# Pairing a minibinder with a GTP pyrophosphokinase

A binder at this site faces a mixed chemical problem. The target's β-strands offer backbone groups that need hydrogen-bond partners, nonpolar side chains lie alongside them, and charges of both signs sit nearby. The target is a GTP pyrophosphokinase from Holdemanella, possibly just one domain of it, and the binder is a 78-residue miniprotein. Every structure and binding effect described here is computed, not measured.

Target sequence: MTYKEFYGTDYDKFKKVLDSVLNTIHSSSLTCIQYTTSRIKSPESVLKKIGNDYALLHDIIGVRIICSFVDEIYEVKDWINSSFEVVQVRDYLRHPKPSGYRSLHVIIKVDGCRTSNSL

Starting binder: NNSKSMSIKFPPKNRYEPKHVEKILKFLKGKKKRRFKRLLKLMRRLTKKYGKNDPRTRAVINKMSKILIPYYEATLQQ

Predicted structure:
């Protein structure tokens, strides 16, 4: 199943939101970002996680920002907080999950889409 | 729902611990796998000798991070 078949007209909306966010990130003066990668969650991954109701997911639009060092991660996080409307921060770097999973997730609100990204 | 949210994620703090290295090495193939193994050994030697914040150690960590870009792309899909 293609992205367009699964998401319908929402696919173009998600792409526009993703492009807008990436342009904002790339216009930053942050030198600590080594690489930024992104995706719209595949239909297979959505179906595996929750079935057809992707409106319930916060990570349909995902961005990963690669920094080499933890202090750089927090520098970028502070920039995100000043540049976007942040609705949730999941700081598993300081508070690891019971599984040992350690990452920082920031959920931002962008008009027209819910997205999440991890590094 | 007339608002959208987006998740921004950062790499795991423990990305070079033994269990995570095992996952990385299962993903990497050929020349990239061999180069990553060499850099990992070098990173461990430099960390022991000069510490993790020394510019020589940090340079090796940066090279390792660049090799892992495809790995971080693949794990983002999940």
């Amino acid at each position: 199943m293609t992205y367009k078949e699964f998401y319908g007209t929402d696919y173009d909306k998600f792409k526009k939101v993703l492009d807008s966010v990436l342009n904002t990130i790339h216009s930053s003066s942050l030198t600590c970002i080594q690489y930024t990668t992104s995706r719209i969650k595949s239909p297979e991954s959505v179906l595996k996680k929750i079935g057809n109701d992707y409106a319930l997911l916060h990570d349909i639009i995902g961005v990963r920002i690669i920094c080499s060092f933890v202090d750089e991660i927090y520098e970028v996080k502070d920039w995100i907080n000043s540049s976007f409307e942040v609705v949730q921060v999941r700081d598993y770097l300081r508070h690891p999950k019971p599984s040992g999973y350690r990452s920082l997730h920031v959920i931002i609100k962008v008009d027209g889409c819910r997205t999440s990204n991890s590094l | 729902n007339n608002s959208k949210s987006m998740s921004i994620k950062f790499p795991p703090k423990n990305r070079y611990e033994p269990k995570h290295v095992e996952k990385i090495l299962k993903f990497l193939k050929g020349k990239k796998k061999r180069r990553f193994k060499r850099l990992l050994k070098l990173m461990r030697r430099l960390t022991k000798k000069y510490g993790k914040n020394d510019p020589r150690t940090r340079a090796v960590i940066n090279k390792m991070s660049k090799i892992l870009i495809p790995y971080y792309e693949a794990t983002l899909q999940q």

The binder lays its first strand between two target strands and rests its third helix nearby. Each step makes replacements in the reference, the best design so far, and is compared with it.

## The helix and the loop beside the strand

Step 1 combines E73R and Q78F. The way I see it, the pair is a large predicted loss for binding. In the binder's helix, E73 hydrogen-bonds to target Y35 and touches T37, while the backbone of binder Q78 bonds to target K41. The variant cannot be placed reliably, so we cannot tell whether the reversed charge or the aromatic tail is responsible.

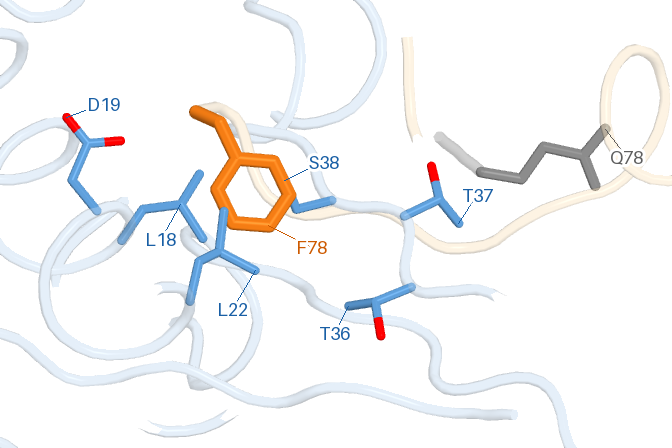
Q78F overlaid on the earlier pose near target L18, L22 and T37, with the old side chain gray, the new one orange and target residues blue. In every panel, a dashed line is a polar contact in that particular model; the description keeps to bonds found in a majority of the models.

For the P12F, N14M variant of step 2, we'd expect binding to be weaker than the reference's. Both loop residues originally only graze the target. Binder F12 now reaches target I73, and binder M14 meets target R102. The pose shifts, gaining salt bridges but losing the hydrogen bond from binder N62 to target S68. These contacts do not clearly explain the decline.

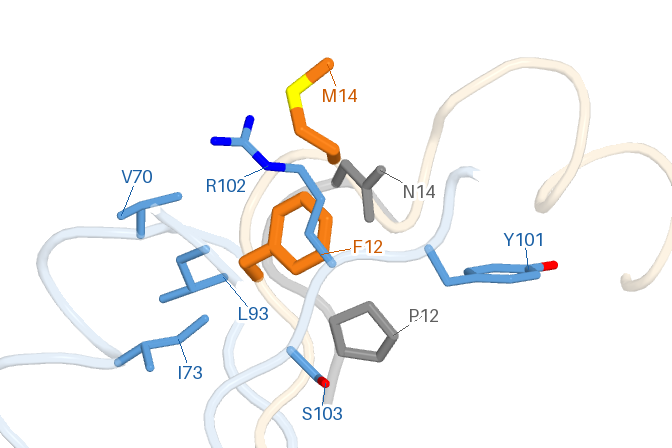
P12F and N14M near target I73, L93 and R102, with the old binder overlaid on the new pose.

Predicted binding after K9R and P11D, step 3: reduced. Binder K9 pairs its backbone with target V63 and I65, and binder P11 rests against target I66. No dependable pose emerges for the variant. Aspartate may be a poor neighbor for that isoleucine, but its effect cannot be separated from the arginine's.

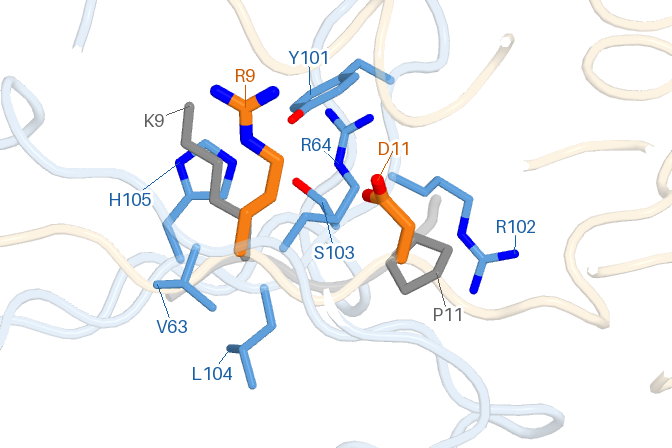
K9R and P11D beside target V63, R64, R102 and H105.

Step 4 brings K13E, S65G and E73S, which I read as a non-event for predicted binding. Binder K13 sits near the like-charged target R102, whereas E13 finds no lasting partner. Binder position 65 remains peripheral, and S73 keeps the hydrogen bond to target Y35. Removing an apparent repulsion brings no net benefit in this shifted pose, and the starting design remains the reference.

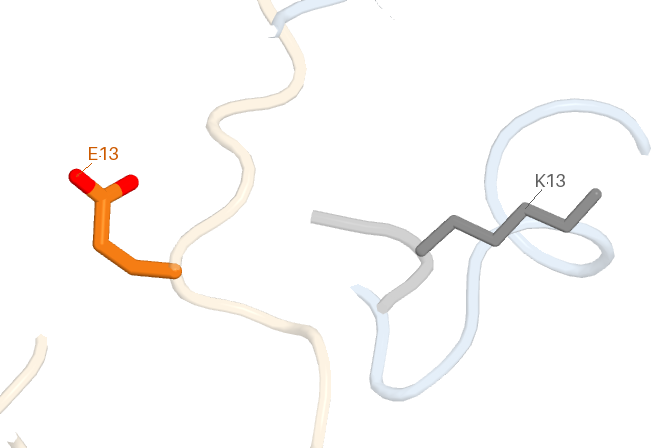
K13E, with the old binder overlaid on the new pose and no target residue close enough to draw.

## The nonpolar surface along the strand

With M6V, P12W and L76E in step 5, we'd expect binding on par with the reference's. The short binder V6 keeps target I61 and I108 but loses methionine's reach to V21 and V63. Binder W12 spreads across target V70, I73, L93 and R102 as the pose shifts. In the helix, binder E76 retains only target R64 from leucine's broad footprint. A gain in the loop may be cancelling losses elsewhere.

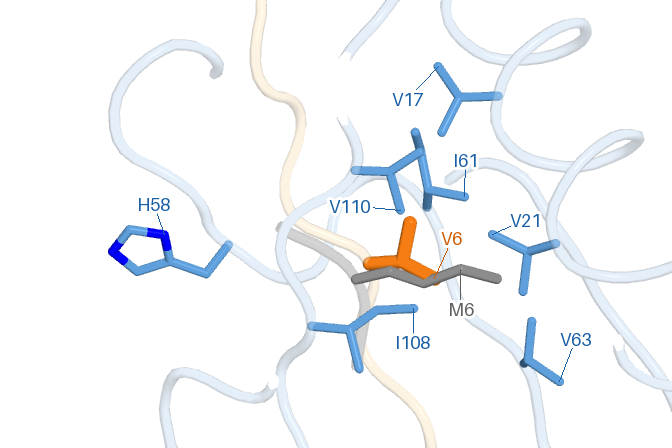
M6V among target V21, I61, V63 and I108.

Predicted binding after M6L and N62K, step 6: essentially unchanged. Binder L6 preserves most of methionine's nonpolar contacts, though not target V63. Binder K62 trades a hydrogen bond with target S68 for a backbone hydrogen bond with Q34 and contact with F69. These look like even exchanges.

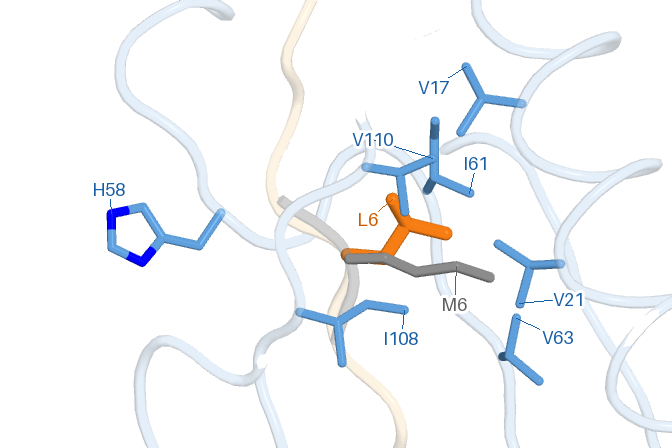
M6L among target V21, I61, V63 and I108.

Step 7 pairs M6I with P12W, and as I see it this is a predicted gain for binding. Binder I6 gives up target V63 but keeps V21, I61 and I108 and adds V17 and V110. Where proline hardly touched, binder W12 again covers target V70, I73 and L93, and its backbone bonds to R102. Unlike proline, tryptophan has a backbone NH to donate, and its indole offers a broad nonpolar face. The pose shifts, and neither replacement is tested alone. Both enter the reference.

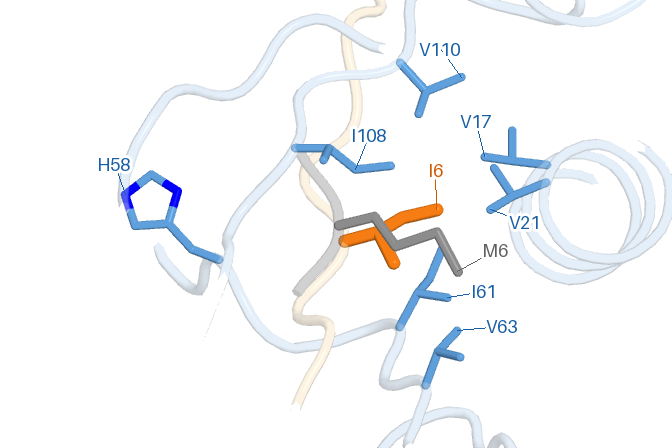
M6I among target V17, V21, I61, I108 and V110.

For step 8, with S5N, I8D and Q78V, we'd expect binding far weaker than the reference's. Binder S5 lies against target H58, and binder Q78 only brushes target R64. Binder I8, however, nestles among target I65, I80 and I108. The variant has no trustworthy pose. The likeliest cause is the cost of stripping water from aspartate in such oily surroundings.

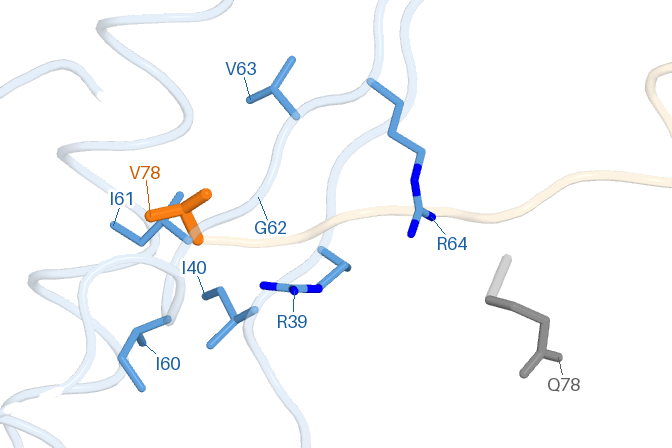
Q78V overlaid on the earlier pose near target R39, I61 and R64.

## The helix face and the neighboring strand

Predicted binding after N62R and E73K, step 9: greatly improved. Binder N62, which now hydrogen-bonds to target Q34, becomes an arginine that lies against target F69 and forms a salt bridge with target E72. Its long chain and charged tip suit an aromatic ring beside an acid; the lysine of step 6 made no such bridge. Binder K73 settles against target Y35, which glutamate was by now only skimming. The two share the credit and join the reference.

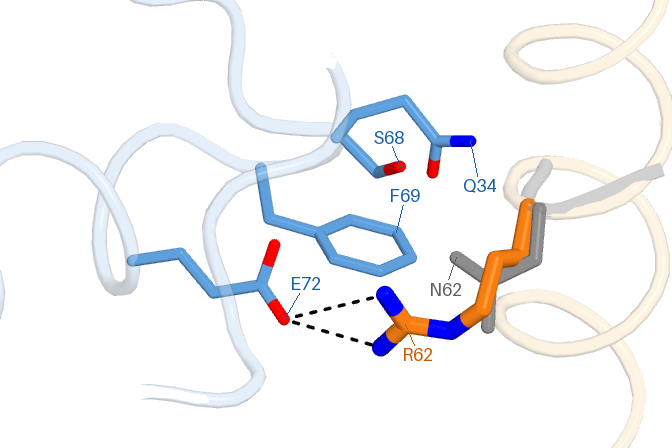
N62R near target Q34, S68, F69 and E72, with the old binder overlaid on the new pose.

Step 10 introduces S5K and F10L, which I take to be a predicted loss for binding. Binder K5 adds a hydrogen bond to target H58 and contact with I107. Binder L10 keeps target I65, I73, V76 and L104 but falls short of I80, which phenylalanine reaches. Incomplete filling of this pocket may outweigh the lysine's new contacts.

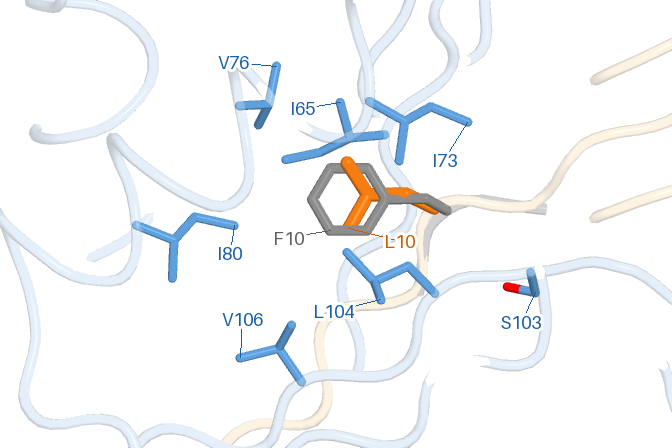
F10L among target I65, I73, V76, I80 and L104.

For the K4Y, I8R, K66Y variant of step 11, we'd expect much weaker binding than the reference's. The binder adopts a different pose. Its Y4 loses the backbone bond to target V110, and its R8 loses both the nonpolar cluster and the backbone bond to target V106. Binder Y66 gains only closer contact with target Q34. As in step 8, a charge at binder position 8 is the main suspect.

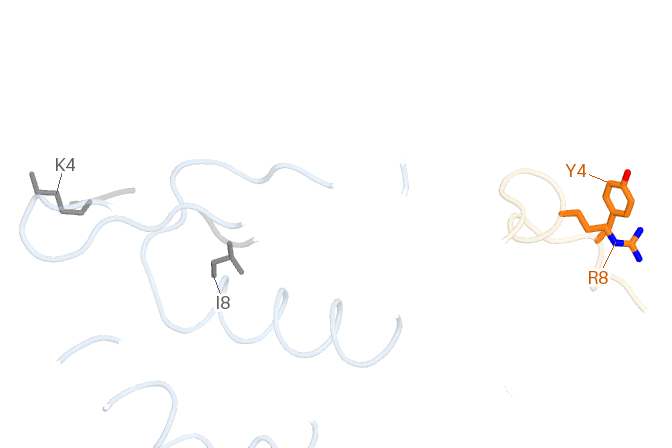
K4Y and I8R, with the old binder overlaid on the new pose and no target residue close enough to draw.

Predicted binding after I6L, P11F and W12P, step 12: sharply reduced. Binder L6 exchanges target V17 and V110 for V63. Binder F11 leaves target I66 but adds backbone bonds to I65 and C67. Binder P12 still touches target V70, I73 and L93, yet loses the backbone bond to R102. Removing tryptophan plausibly matters, although the contacts alone do not explain so large a drop.

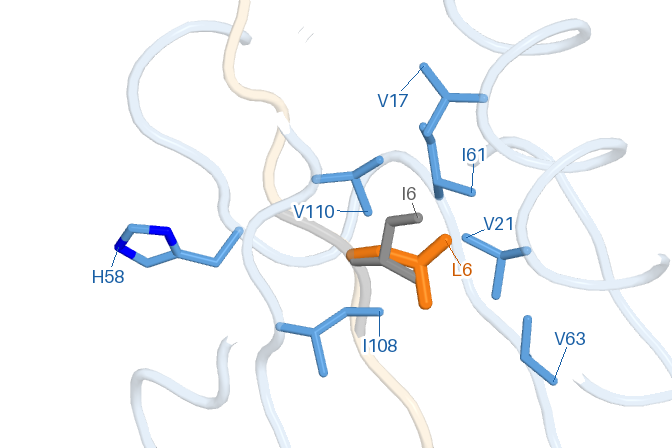
I6L among target V17, V21, I61, V63 and V110.

Step 13 makes R15P, S65D and L76Y, to my eye a predicted gain for binding. Binder position 15 has no persistent target contact before or after. Binder D65 keeps serine's hydrogen bond to target S68 and fits against it more closely. Binder Y76 gives up leucine's contact with target T37, retains I66, and adds contact and a backbone hydrogen bond with R64. An aromatic ring is a reasonable partner for arginine, though no replacement is isolated here. All three enter the reference.

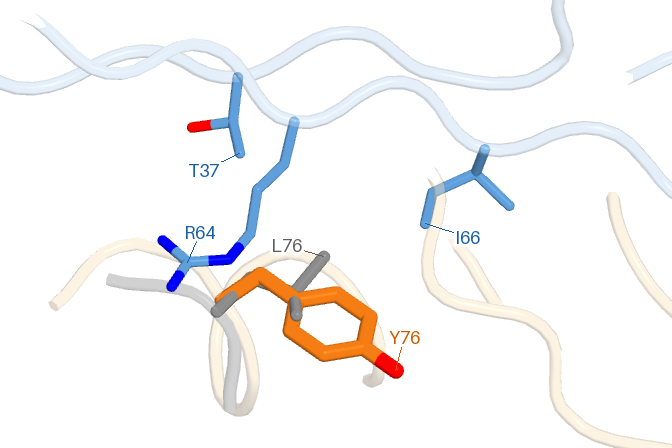
L76Y beside target T37, R64 and I66.

## Side-chain size and charge along the strand

With I6V, K9V and K73Y in step 14, we'd expect binding weaker than the reference's. Binder V6 no longer reaches target V17 or V21. Binder V9 preserves the strand pairing and removes a positive charge near target R64, while binder Y73 only brushes target Y35, where lysine lay snugly. The poorer packing probably outweighs any electrostatic relief.

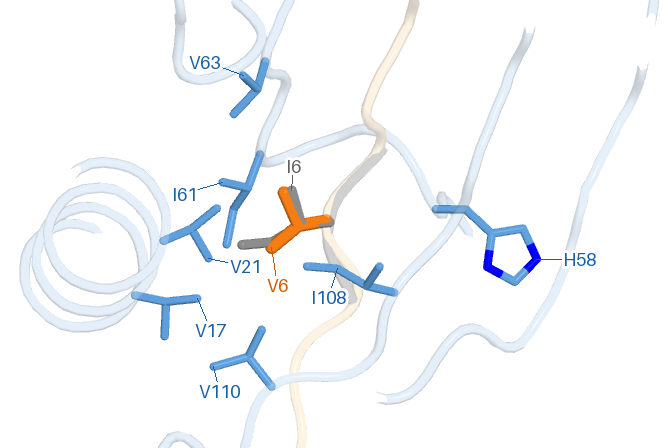
I6V among target V17, V21, I61 and I108.

Predicted binding after I6K, W12F and K73E, step 15: greatly reduced. Binder K6 touches target F14 and I61 but loses V17, V21 and the backbone bond to I108. Binder F12 keeps only target I73, and binder E73 hydrogen-bonds to target Y35. The pose shifts and further strand pairing disappears, suggesting that both ends of the strand have loosened.

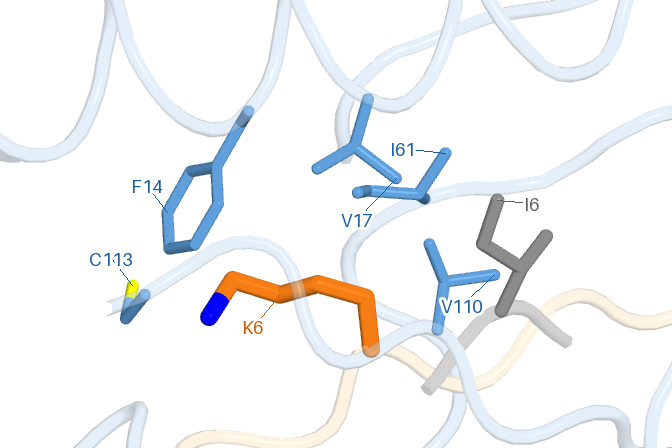
I6K near target F14, V17, I61 and V110, with the old binder overlaid on the new pose.

Step 16 couples I8K with F10V, and I read it as a large predicted loss for binding. Both binder residues leave their nonpolar pockets in a shifted pose. K8 makes only a backbone hydrogen bond with target H105, and V10 touches only target S103. Pairing with target L104, V106 and I108 is lost, which suggests that these side chains help hold the strand in register.

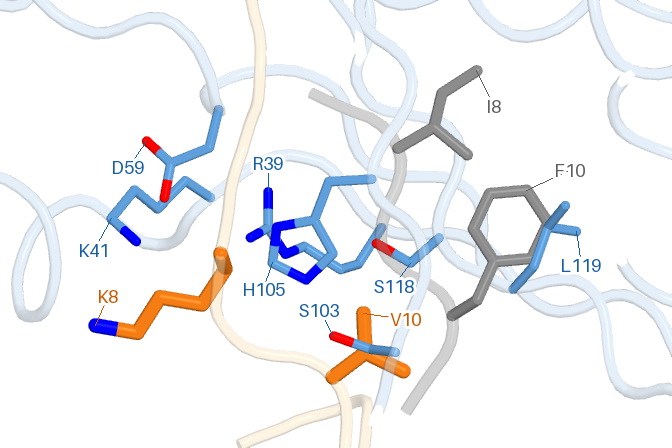
F10V and I8K near target R39, D59, S103 and H105, with the old binder overlaid on the new pose.

For the F10L, W12Y, Y72F variant of step 17, we'd expect binding far weaker than the reference's. Binder L10 again misses target I80. Binder Y12 keeps target V70, I73 and R102 but lacks tryptophan's hydrogen bond to the backbone of S68. In the helix, binder F72 retains target I66 and loses Y35. Conservative replacements may add up, though these modest changes only partly explain the size of the effect.

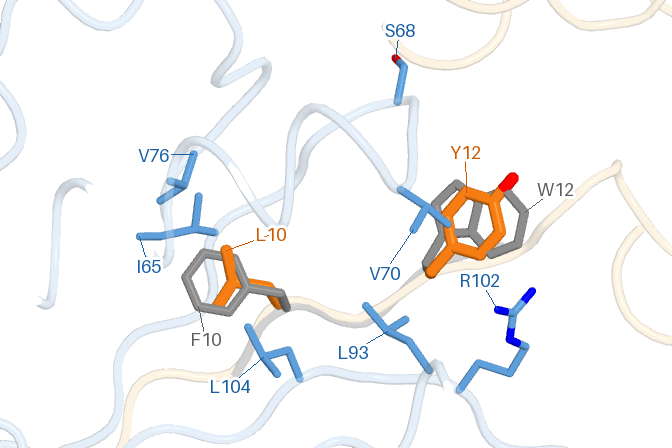
F10L and W12Y among target I65, S68, V70, V76 and R102.

## The assembled interface

The best design is that of step 13, carrying M6I, P12W, R15P, N62R, S65D, E73K and L76Y. Its modelled interface is confident, and it is predicted to bind far better than the starting design.

Its sequence: NNSKSISIKFPWKNPYEPKHVEKILKFLKGKKKRRFKRLLKLMRRLTKKYGKNDPRTRAVIRKMDKILIPYYKATYQQ

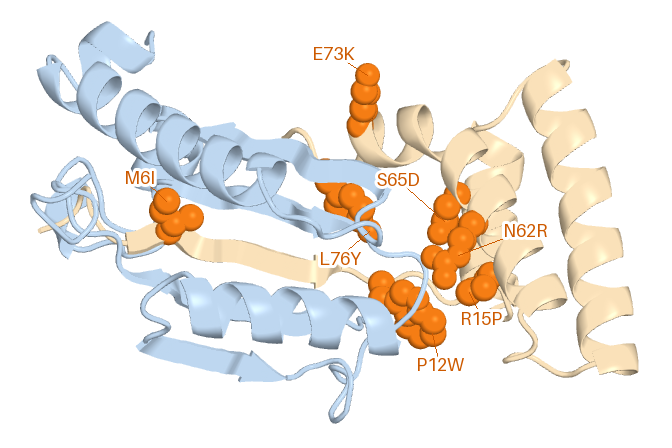
The whole final complex, with the target pale blue, the binder pale orange and side chains that differ from the start as orange spheres.

The predictions favor a binder strand paired with target I61, V63 and I65 on one side and L104, V106 and I108 on the other. Its alternating side chains should be nonpolar and well sized: isoleucine at 6 to reach target V17 and V21, isoleucine at 8, and phenylalanine at 10 to reach target I80. Just beyond, tryptophan at 12 covers target V70 and I73 and hydrogen-bonds to the backbone at S68 and R102.

On the binder's helix, the favored set is arginine at 62 for target F69 and E72, aspartate at 65 for target S68, tyrosine at 72 and lysine at 73 for target Y35, and tyrosine at 76 for target R64 and I66.

The predictions argue against charges at binder positions 6 and 8, smaller side chains at 10, and giving up tryptophan at 12. Because the replacements always came in groups, each preference is an inference from the combinations tried.